# A nanobody against a ribbon-helix-helix protein

The surface this nanobody covers is mostly helical, mixing nonpolar side chains with acidic and basic ones, and it takes in a little of the neighboring loops. It belongs to a ribbon-helix-helix domain-containing protein from Alphaproteobacteria.

The target sequence: MSGRPVKRSLTLRGHRTSVSLEDAFWRAFREIAKEKDMPINVLAGDIDAARDPETGLASAIRVYVLGWYQSRR

The starting nanobody, a VHH of 122 residues: DVQLVESGGGSVQAGGSLRLSCAASGRTSSLAAMAWFRQAPGKEREFVVAINLLFGTTSYADSVKGRFTISVDNAKDTVYLQMNSLKPEDTAVYYCAARKMGTRDLGVFNYWGLGTQVTVSS

Modelled complex:
Amino acid sequence: MSGRPVKRSLTLRGHRTSVSLEDAFWRAFREIAKEKDMPINVLAGDIDAARDPETGLASAIRVYVLGWYQSRR
Amino acid sequence: DVQLVESGGGSVQAGGSLRLSCAASGRTSSLAAMAWFRQAPGKEREFVVAINLLFGTTSYADSVKGRFTISVDNAKDTVYLQMNSLKPEDTAVYYCAARKMGTRDLGVFNYWGLGTQVTVSS
């Protein structure tokens, strides 16, 4: 089970930030980055730039992870 | 790196339909967006439609809204442009373009196809 959100460190365009993500979402996000052969910070930066301004970064990452697996299945 | 190949162009009568395809190959998992542009003789290249590959959100030029539809087949790394209710002013060379992840300027496209001709006669 994923449990509660845990603070995860990211660096977006030289700026340190953090997101609170459950372990299952964090592991899935890292797996997607690995499959894309992409640094996790680059992927997170592109998500941050593309997200709805009303949606926080953690929520955008969860939605991205969900959408990734839905489109692959 | 990434190569883009358009197909599906041709000639149709006004009111007709065409479906363009853009097949991407190479490091396609690094792409953040794909788009269609067009250029009519004697005019500047103009934006037609884009799709964000992270969330599937689309943006259409006003001139094509309601007539053109972009879609993606992730299994084939292919983007389609369904063009309905075609008008003579849609006559142009249509280009597929793609932006890689990490690109700072979201108006910049790193990869371009060679284009496919669409001709709409009245």

Every structure and binding outcome here is computed, and none is measured. Numbering runs sequentially along each chain and follows no antibody scheme. Each trial edits the nanobody, whose binding loops are CDR1, CDR2 and CDR3, and is compared with the baseline, the best design up to that point.

## The contacts at target Arg13 and Lys36

What is the predicted binding verdict on Arg104→Gln?

Arg104, in CDR3, only grazes the target's Arg13. The prediction is indifferent, with no real change, and the baseline stays. Gln104 makes the same glancing contact. Removing a positive charge near an arginine might seem helpful, but the side chains probably meet too loosely for it to matter.

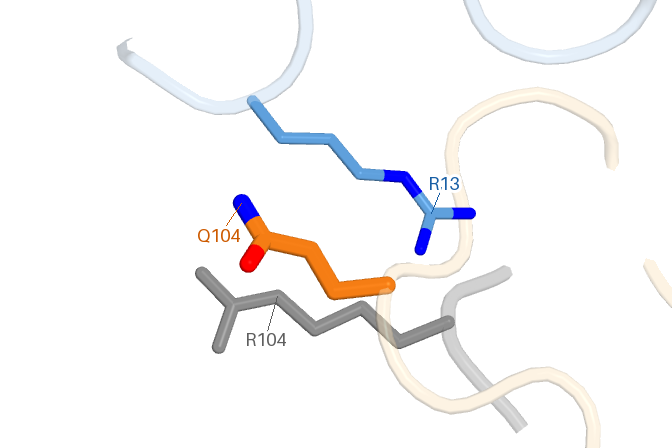
Arg104→Gln beside target Arg13, with the old side chain in gray, the new one in orange and the target's residues in blue. Each close-up shows one of several predicted models, with close polar atoms joined by dashes; the text follows the consensus of the predictions, so the two can differ.

Is Ser29→Tyr expected to raise or lower affinity?

Ser29, in CDR1, rests against the target's Lys36, hydrogen bonding to it through its own backbone and to the lysine's backbone through its hydroxyl. The edit is expected to lower affinity and is dropped. The variant has no reliable placement on the target. Tyrosine also has a hydroxyl, but holds it at the end of a large ring, probably too far out for so close an approach.

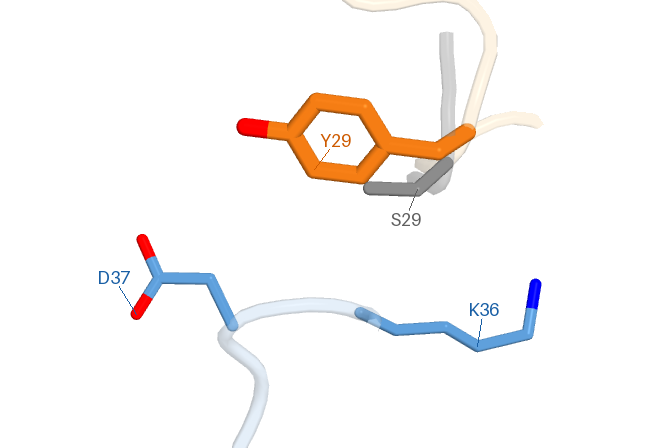
Ser29→Tyr with target Lys36 and Asp37.

What does Ser29→Asp do to modelled binding?

This edit swaps the same serine, with its bonds to target Lys36, for a short acid. It impairs modelled binding, so serine stays. Asp29 keeps the bond made by its own backbone, but loses the packing and the bond to the lysine's backbone, and no salt bridge appears. A small hydroxyl, able to donate a hydrogen bond, seems to suit this spot better than an opposite charge.

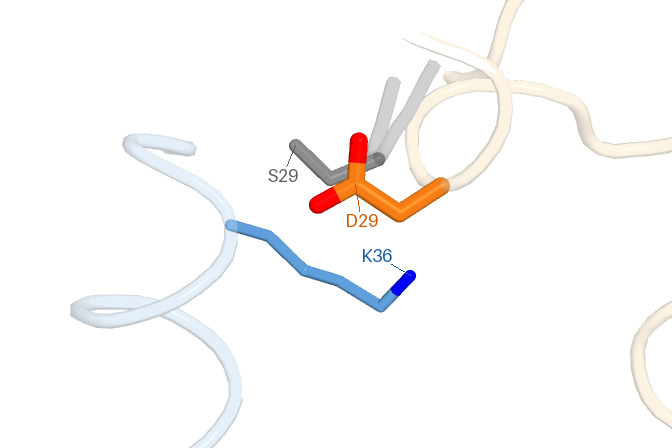
Ser29→Asp beside target Lys36.

How does the binding prediction come out for Thr103→Ser/Arg104→Glu?

In CDR3, Thr103 has no lasting contact with the target, and Arg104 skims target Arg13. The prediction is favorable, with stronger binding, and this variant becomes the baseline. The backbone of Ser103 now hydrogen bonds to Arg13, while Glu104 still only skims it. Elsewhere, the binder's Phe55 loses contact with target Val63. Serine may let the loop settle closer, and glutamate may suit the nearby positive charge, but neither edit can be credited alone.

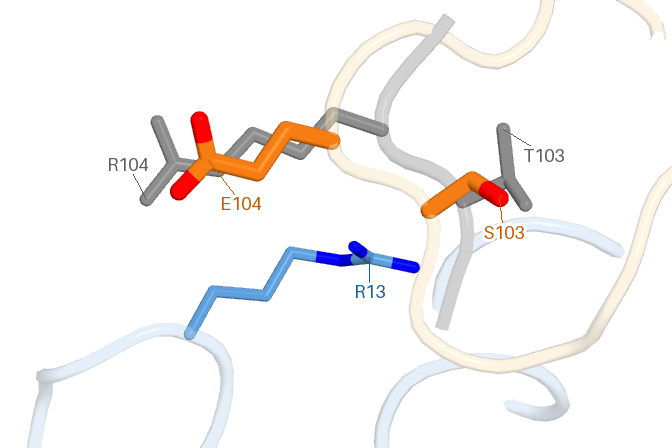
Thr103→Ser/Arg104→Glu beside target Arg13.

## CDR3 and CDR1 on the Lys36 to Asp46 stretch

Should Met101→Tyr/Ser103→Arg strengthen or weaken binding?

Met101, in CDR3, lies against the target's Met38, Leu43 and Asp46, and Ser103 makes the backbone bond to target Arg13. The pair is expected to weaken binding greatly and is discarded. No trustworthy complex emerges. A rigid ring may not fit where flexible methionine does, and Arg103 would bring positive charge toward Arg13. Either could be responsible.

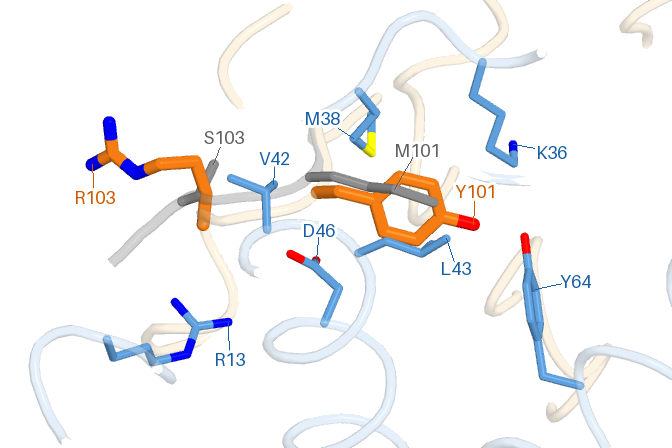
Met101→Tyr/Ser103→Arg laid onto the baseline's pose, with target residues including Arg13, Met38, Leu43 and Asp46.

What effect is Met101→Gly/Glu104→Thr predicted to have?

Met101 again starts against target Met38, Leu43 and Asp46, while Glu104 just brushes target Arg13. Predicted binding is severely impaired, and the baseline holds. The nanobody's position on the target becomes uncertain. Glycine removes a whole nonpolar side chain from the interface, which seems the likelier cause given that position 104 accepts arginine, glutamine and glutamate, though the edits are not separated.

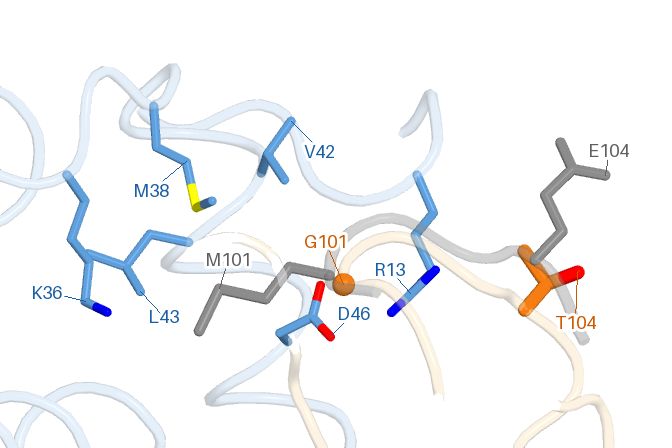
Met101→Gly/Glu104→Thr laid onto the baseline's pose, with target residues including Arg13, Met38, Leu43 and Asp46.

What is the computed verdict on Ser29→Glu/Met101→Tyr?

In this baseline, Ser29 holds target Lys36 through a backbone hydrogen bond, and Met101 covers target Met38, Leu43 and Asp46. The verdict is strongly unfavorable, with much weaker predicted binding, and neither edit is kept. No dependable binding mode is found. Every variant lacking Met101 fares this badly, which suggests that methionine fits its patch well. Each also carries another edit, however, and here Glu29 alters a position already seen to be sensitive.

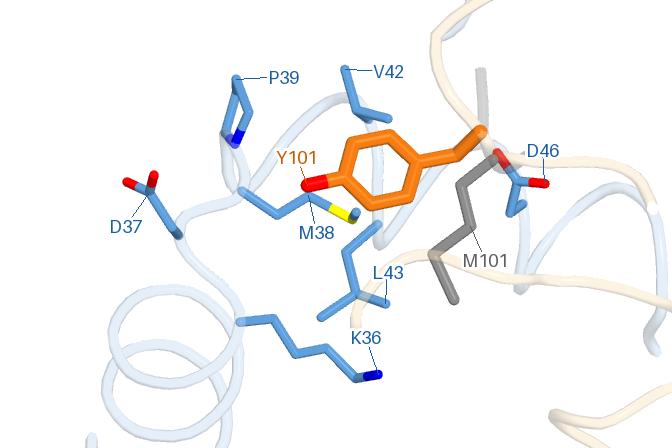
Met101→Tyr laid onto the baseline's pose, with target residues including Lys36, Met38, Leu43 and Asp46.

Is Ala33→Lys expected to enhance affinity or reduce it?

Ala33, in CDR1, makes no persistent contact with the target. The edit is expected to enhance affinity, and Lys33 joins the baseline. The lysine makes no persistent contact either, so the contacts do not explain the gain.

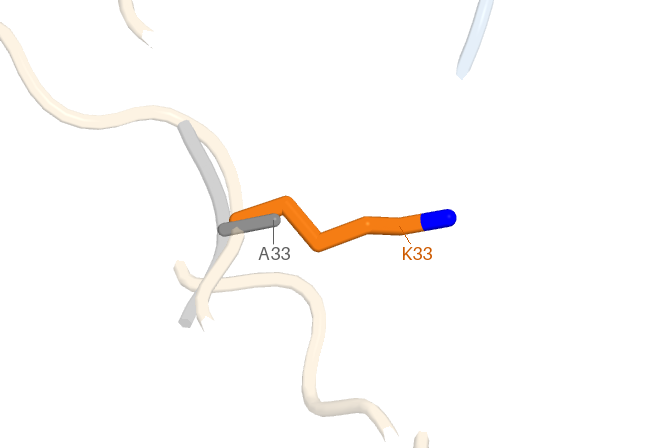
Ala33→Lys, with no target residue close enough to be drawn.

## CDR2 and CDR3 along the helix bearing target Asp46

How does Leu54→Ile/Gly102→Tyr affect modelled binding?

Leu54, in CDR2, nestles against the target's Asp46, Ile47 and Tyr64, and the backbone of Gly102, in CDR3, hydrogen bonds to that same Asp46. The pair sharply impairs modelled binding and is set aside. The variant cannot be placed with confidence. Isoleucine branches closer to the backbone than leucine does, and tyrosine adds a ring where there is no side chain at all. Either might disturb the fit around Asp46.

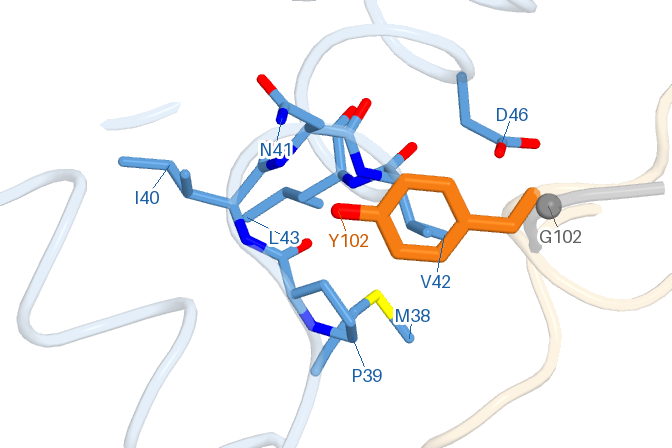
Gly102→Tyr laid onto the baseline's pose, with target residues including Val42, Leu43 and Asp46.

Where does the binding prediction land for Leu54→His?

Here only Leu54 changes, at its contact with target Asp46, Ile47 and Tyr64. The prediction is strongly unfavorable, with far weaker binding, so leucine remains. No credible docked arrangement results. Histidine could in principle bond to the aspartate, but its flat, polar ring is probably a poor substitute for leucine against Ile47 and Tyr64.

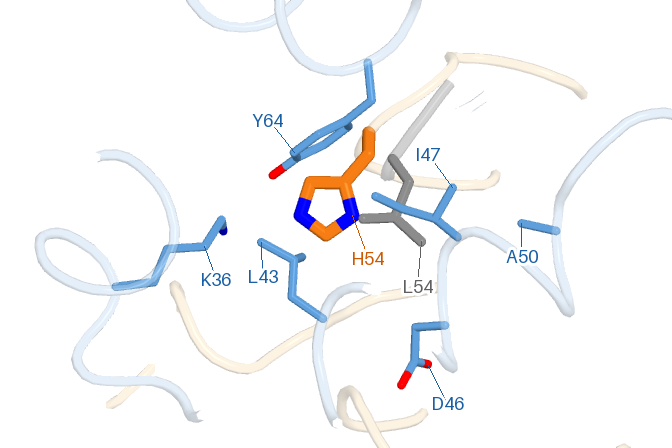
Leu54→His laid onto the baseline's pose, with target residues including Leu43, Asp46, Ile47 and Tyr64.

Is affinity expected to rise or fall with Gly102→Ser?

Gly102 meets target Asp46 through its backbone hydrogen bond. Affinity is expected to fall steeply, and the edit is not carried forward. Even this small side chain leaves the complex without a reliable pose. Glycine can sit very close to a partner and adopt backbone angles that strain other residues, and the bond to Asp46 may depend on either ability.

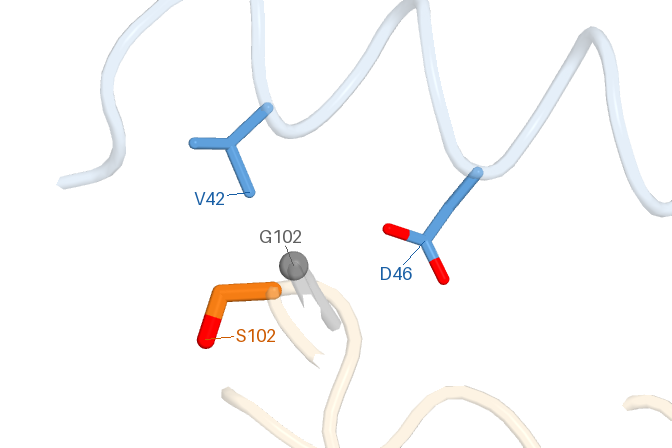
Gly102→Ser laid onto the baseline's pose, with target Val42 and Asp46.

What happens to computed binding with Phe55→Met/Gly107→Asn?

Phe55, in CDR2, spans the target's Ile47, Ala50, Ala60 and Tyr64, while Gly107, in CDR3, has no regular contact with the target. Computed binding is enhanced, and both edits enter the baseline. Met55 keeps Ile47, Ala50 and Ala60 but gives up Tyr64, and Asn107 gains no regular contact. Elsewhere, the binder's Leu54 picks up target Leu43, and its Met101 picks up target Lys36. A flexible nonpolar chain at 55 may let the neighboring residues seat better, though an effect of Asn107 on CDR3 cannot be excluded.

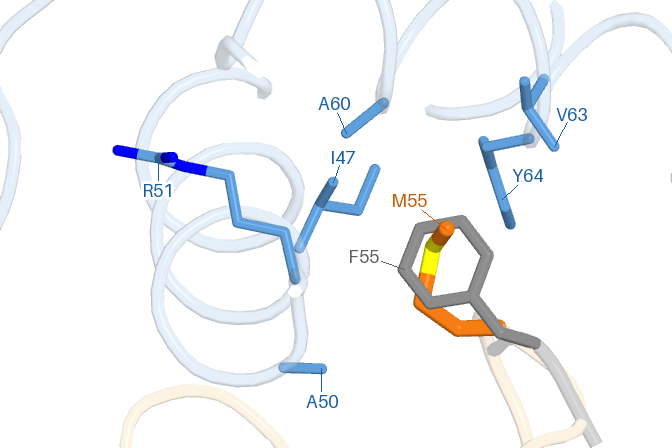
Phe55→Met with target residues including Ile47, Ala50, Ala60 and Tyr64.

What is the predicted verdict on Leu54→Tyr?

Leu54 now sits against target Leu43, Asp46 and Tyr64. The verdict is very unfavorable, with much weaker predicted binding, and the baseline is unchanged. The modelling settles on no convincing pose. Tyrosine offers plenty of nonpolar surface, but it is longer and flatter than leucine. Together with the histidine result, this suggests a site that selects for a compact aliphatic shape.

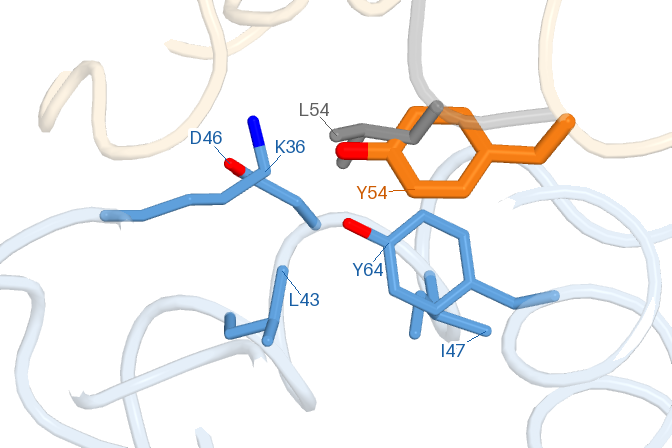
Leu54→Tyr with target Lys36, Leu43, Asp46, Ile47 and Tyr64.

Would Gly102→Leu be expected to add to affinity or take from it?

Gly102 still supplies its backbone bond to target Asp46. The edit is expected to take away a great deal, and glycine stays. Again the complex has no well-defined arrangement. Small polar serine and nonpolar leucine fare alike here, as does the pair containing tyrosine, so the likely problem is having a side chain at all.

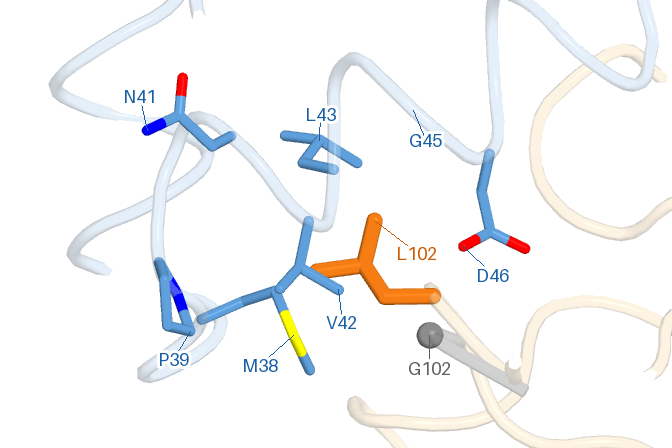
Gly102→Leu laid onto the baseline's pose, with target residues including Val42, Leu43, Gly45 and Asp46.

## Around target Asp46, Ala50 and Asp37

What does Arg99→Gln do to predicted binding?

Arg99, in CDR3, forms a salt bridge with the target's Asp46 in the current baseline. The edit badly impairs predicted binding and is left behind. No secure pose remains. Glutamine can hydrogen bond, but it is shorter and uncharged. With other binder residues crowding around Asp46 and probably shielding it from water, that acid may particularly need a positive partner.

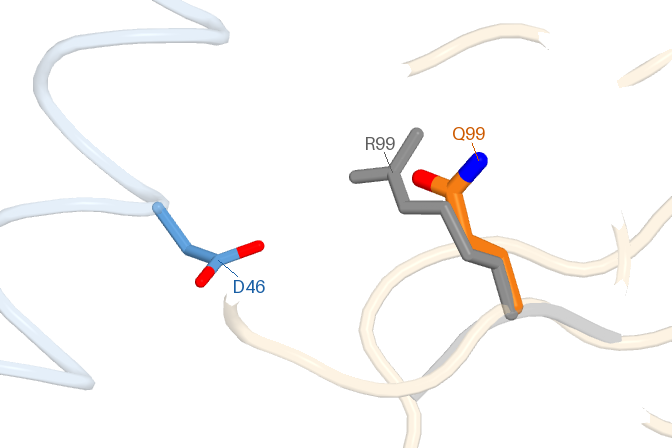
Arg99→Gln laid onto the baseline's pose, with target Asp46.

Which way does the binding prediction go for Thr57→Asn?

Thr57, in CDR2, has no consistent contact with the target. The prediction is favorable, with stronger binding, and Asn57 is carried forward. Its side chain hydrogen bonds to the backbone of target Ala50. The amide reaches farther than threonine's hydroxyl, which probably lets it add a polar contact beside the nonpolar patch without disturbing the packing.

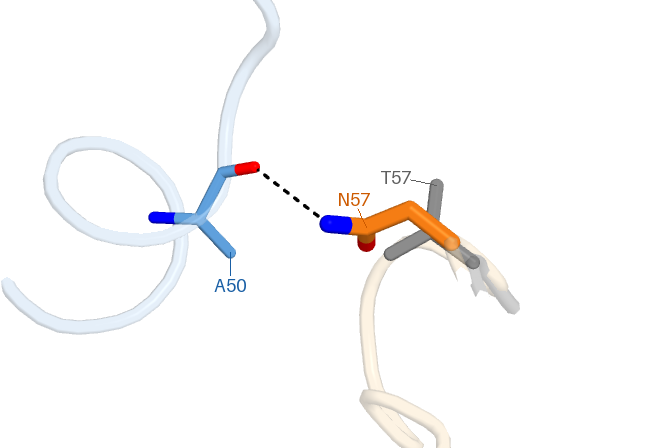
Thr57→Asn beside target Ala50.

Is Arg27→His/Asn52→Arg expected to improve or reduce affinity?

Arg27, in CDR1, forms a salt bridge with the target's Asp37 and hydrogen bonds to its backbone, while Asn52, in CDR2, leans on target Ala50. The pair is expected to reduce affinity greatly and is not adopted. The nanobody's placement becomes unreliable. Histidine, shorter and mostly neutral, is unlikely to reproduce the hold on Asp37, and a long arginine may crowd Ala50. The trial cannot divide the loss between them.

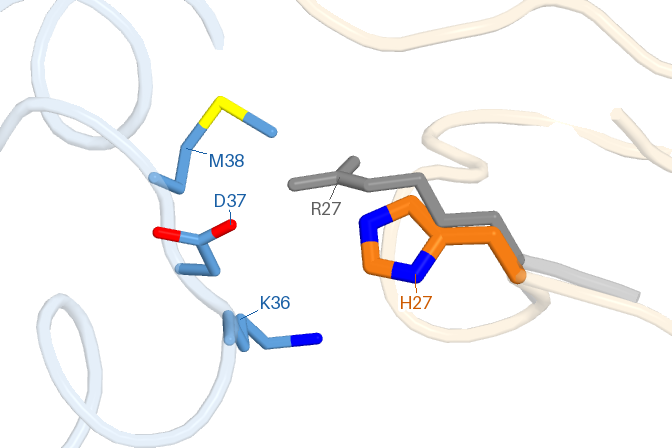
Arg27→His laid onto the baseline's pose, with target Lys36, Asp37 and Met38.

How does modelled binding respond to Leu106→Asp?

Leu106, in CDR3, makes only faint contact with the target's Arg13 and Ala49. Modelled binding is heavily impaired, so the leucine is retained. Asp106 has no stable contact with the target, not even with the positively charged Arg13. Losing such light contacts hardly explains so large a drop. Leucine may help hold CDR3 in shape, a role that a small charged residue would fill poorly.

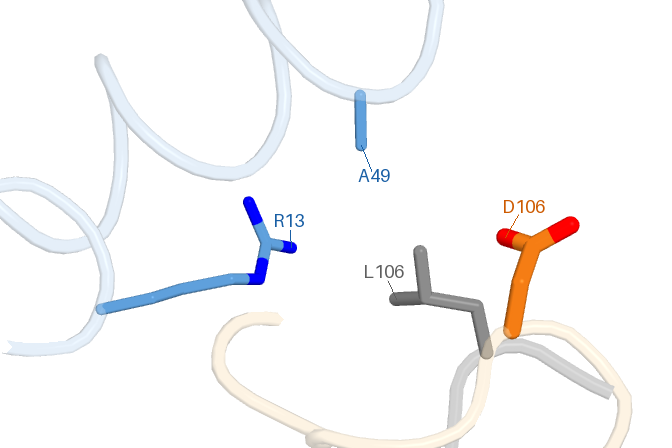
Leu106→Asp with target Arg13 and Ala49.

What is the computed binding verdict on Ser29→Asp/Leu54→Lys?

Ser29 rests on target Lys36, bonded through both backbone and side chain, and Leu54 fits against target Leu43, Asp46, Ile47 and Tyr64. The verdict is strongly unfavorable, with far weaker computed binding, and the baseline stands. The variant yields no believable pose. Asp29 alone is harmful in an earlier baseline but still allows one, so Lys54 probably adds to the damage. Although it might pair with Asp46, it puts a charge into largely nonpolar surroundings.

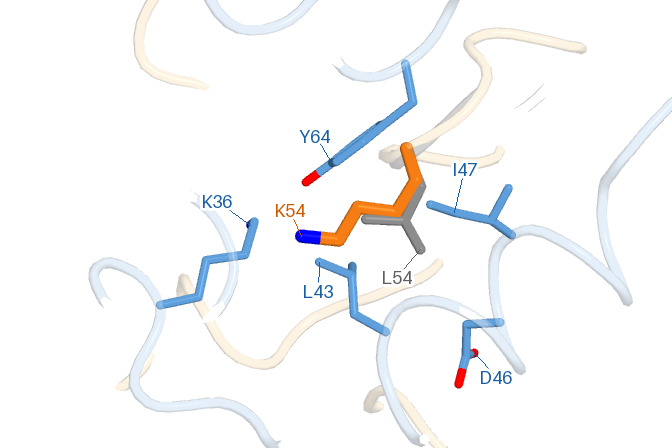
Leu54→Lys laid onto the baseline's pose, with target Lys36, Leu43, Asp46, Ile47 and Tyr64.

## The whole interface

The best design overall carries Ala33→Lys/Phe55→Met/Thr57→Asn/Thr103→Ser/Arg104→Glu/Gly107→Asn. It is predicted to bind far better than the starting nanobody, and its interface is modelled with confidence.

Its sequence: DVQLVESGGGSVQAGGSLRLSCAASGRTSSLAKMAWFRQAPGKEREFVVAINLLMGNTSYADSVKGRFTISVDNAKDTVYLQMNSLKPEDTAVYYCAARKMGSEDLNVFNYWGLGTQVTVSS

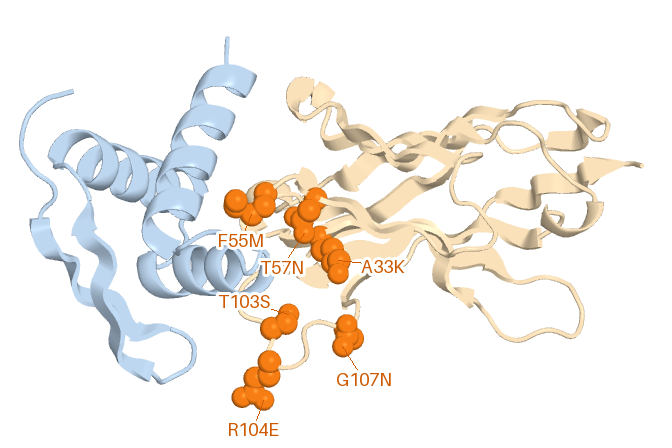
The whole final complex, with the target in pale blue, the binder in pale orange and the side chains that differ from the start as orange spheres.

What does this target want from a binder?

The predictions favor a close fit around the target's Asp46, with a salt bridge from binder Arg99 and a backbone hydrogen bond from Gly102. Beside that acid, they favor aliphatic or flexible nonpolar side chains. Binder Leu54 covers target Leu43, Ile47 and Tyr64, Met55 covers Ile47, Ala50 and Ala60, and Met101 covers Lys36, Met38 and Leu43. The evidence for both methionines comes only from paired edits.

Toward the edges, the favored contacts are mostly polar: a small hydroxyl at binder position 29 for target Lys36, an amide at 57 for the backbone of Ala50, and the backbone of Ser103 for Arg13. Binder Arg27 on target Asp37 and Asn52 on Ala50 look worth preserving, though they are only changed together. Lys33 and Leu106 are also favored, for reasons their contacts do not reveal.

The predictions argue against any side chain at binder position 102, a ring or charge at 54, bulk or acid at 29, an acid at 106, and loss of the positive charge at 99. An opposite charge placed near a target residue is not enough in these models, and seems to help only where the side chain also fits.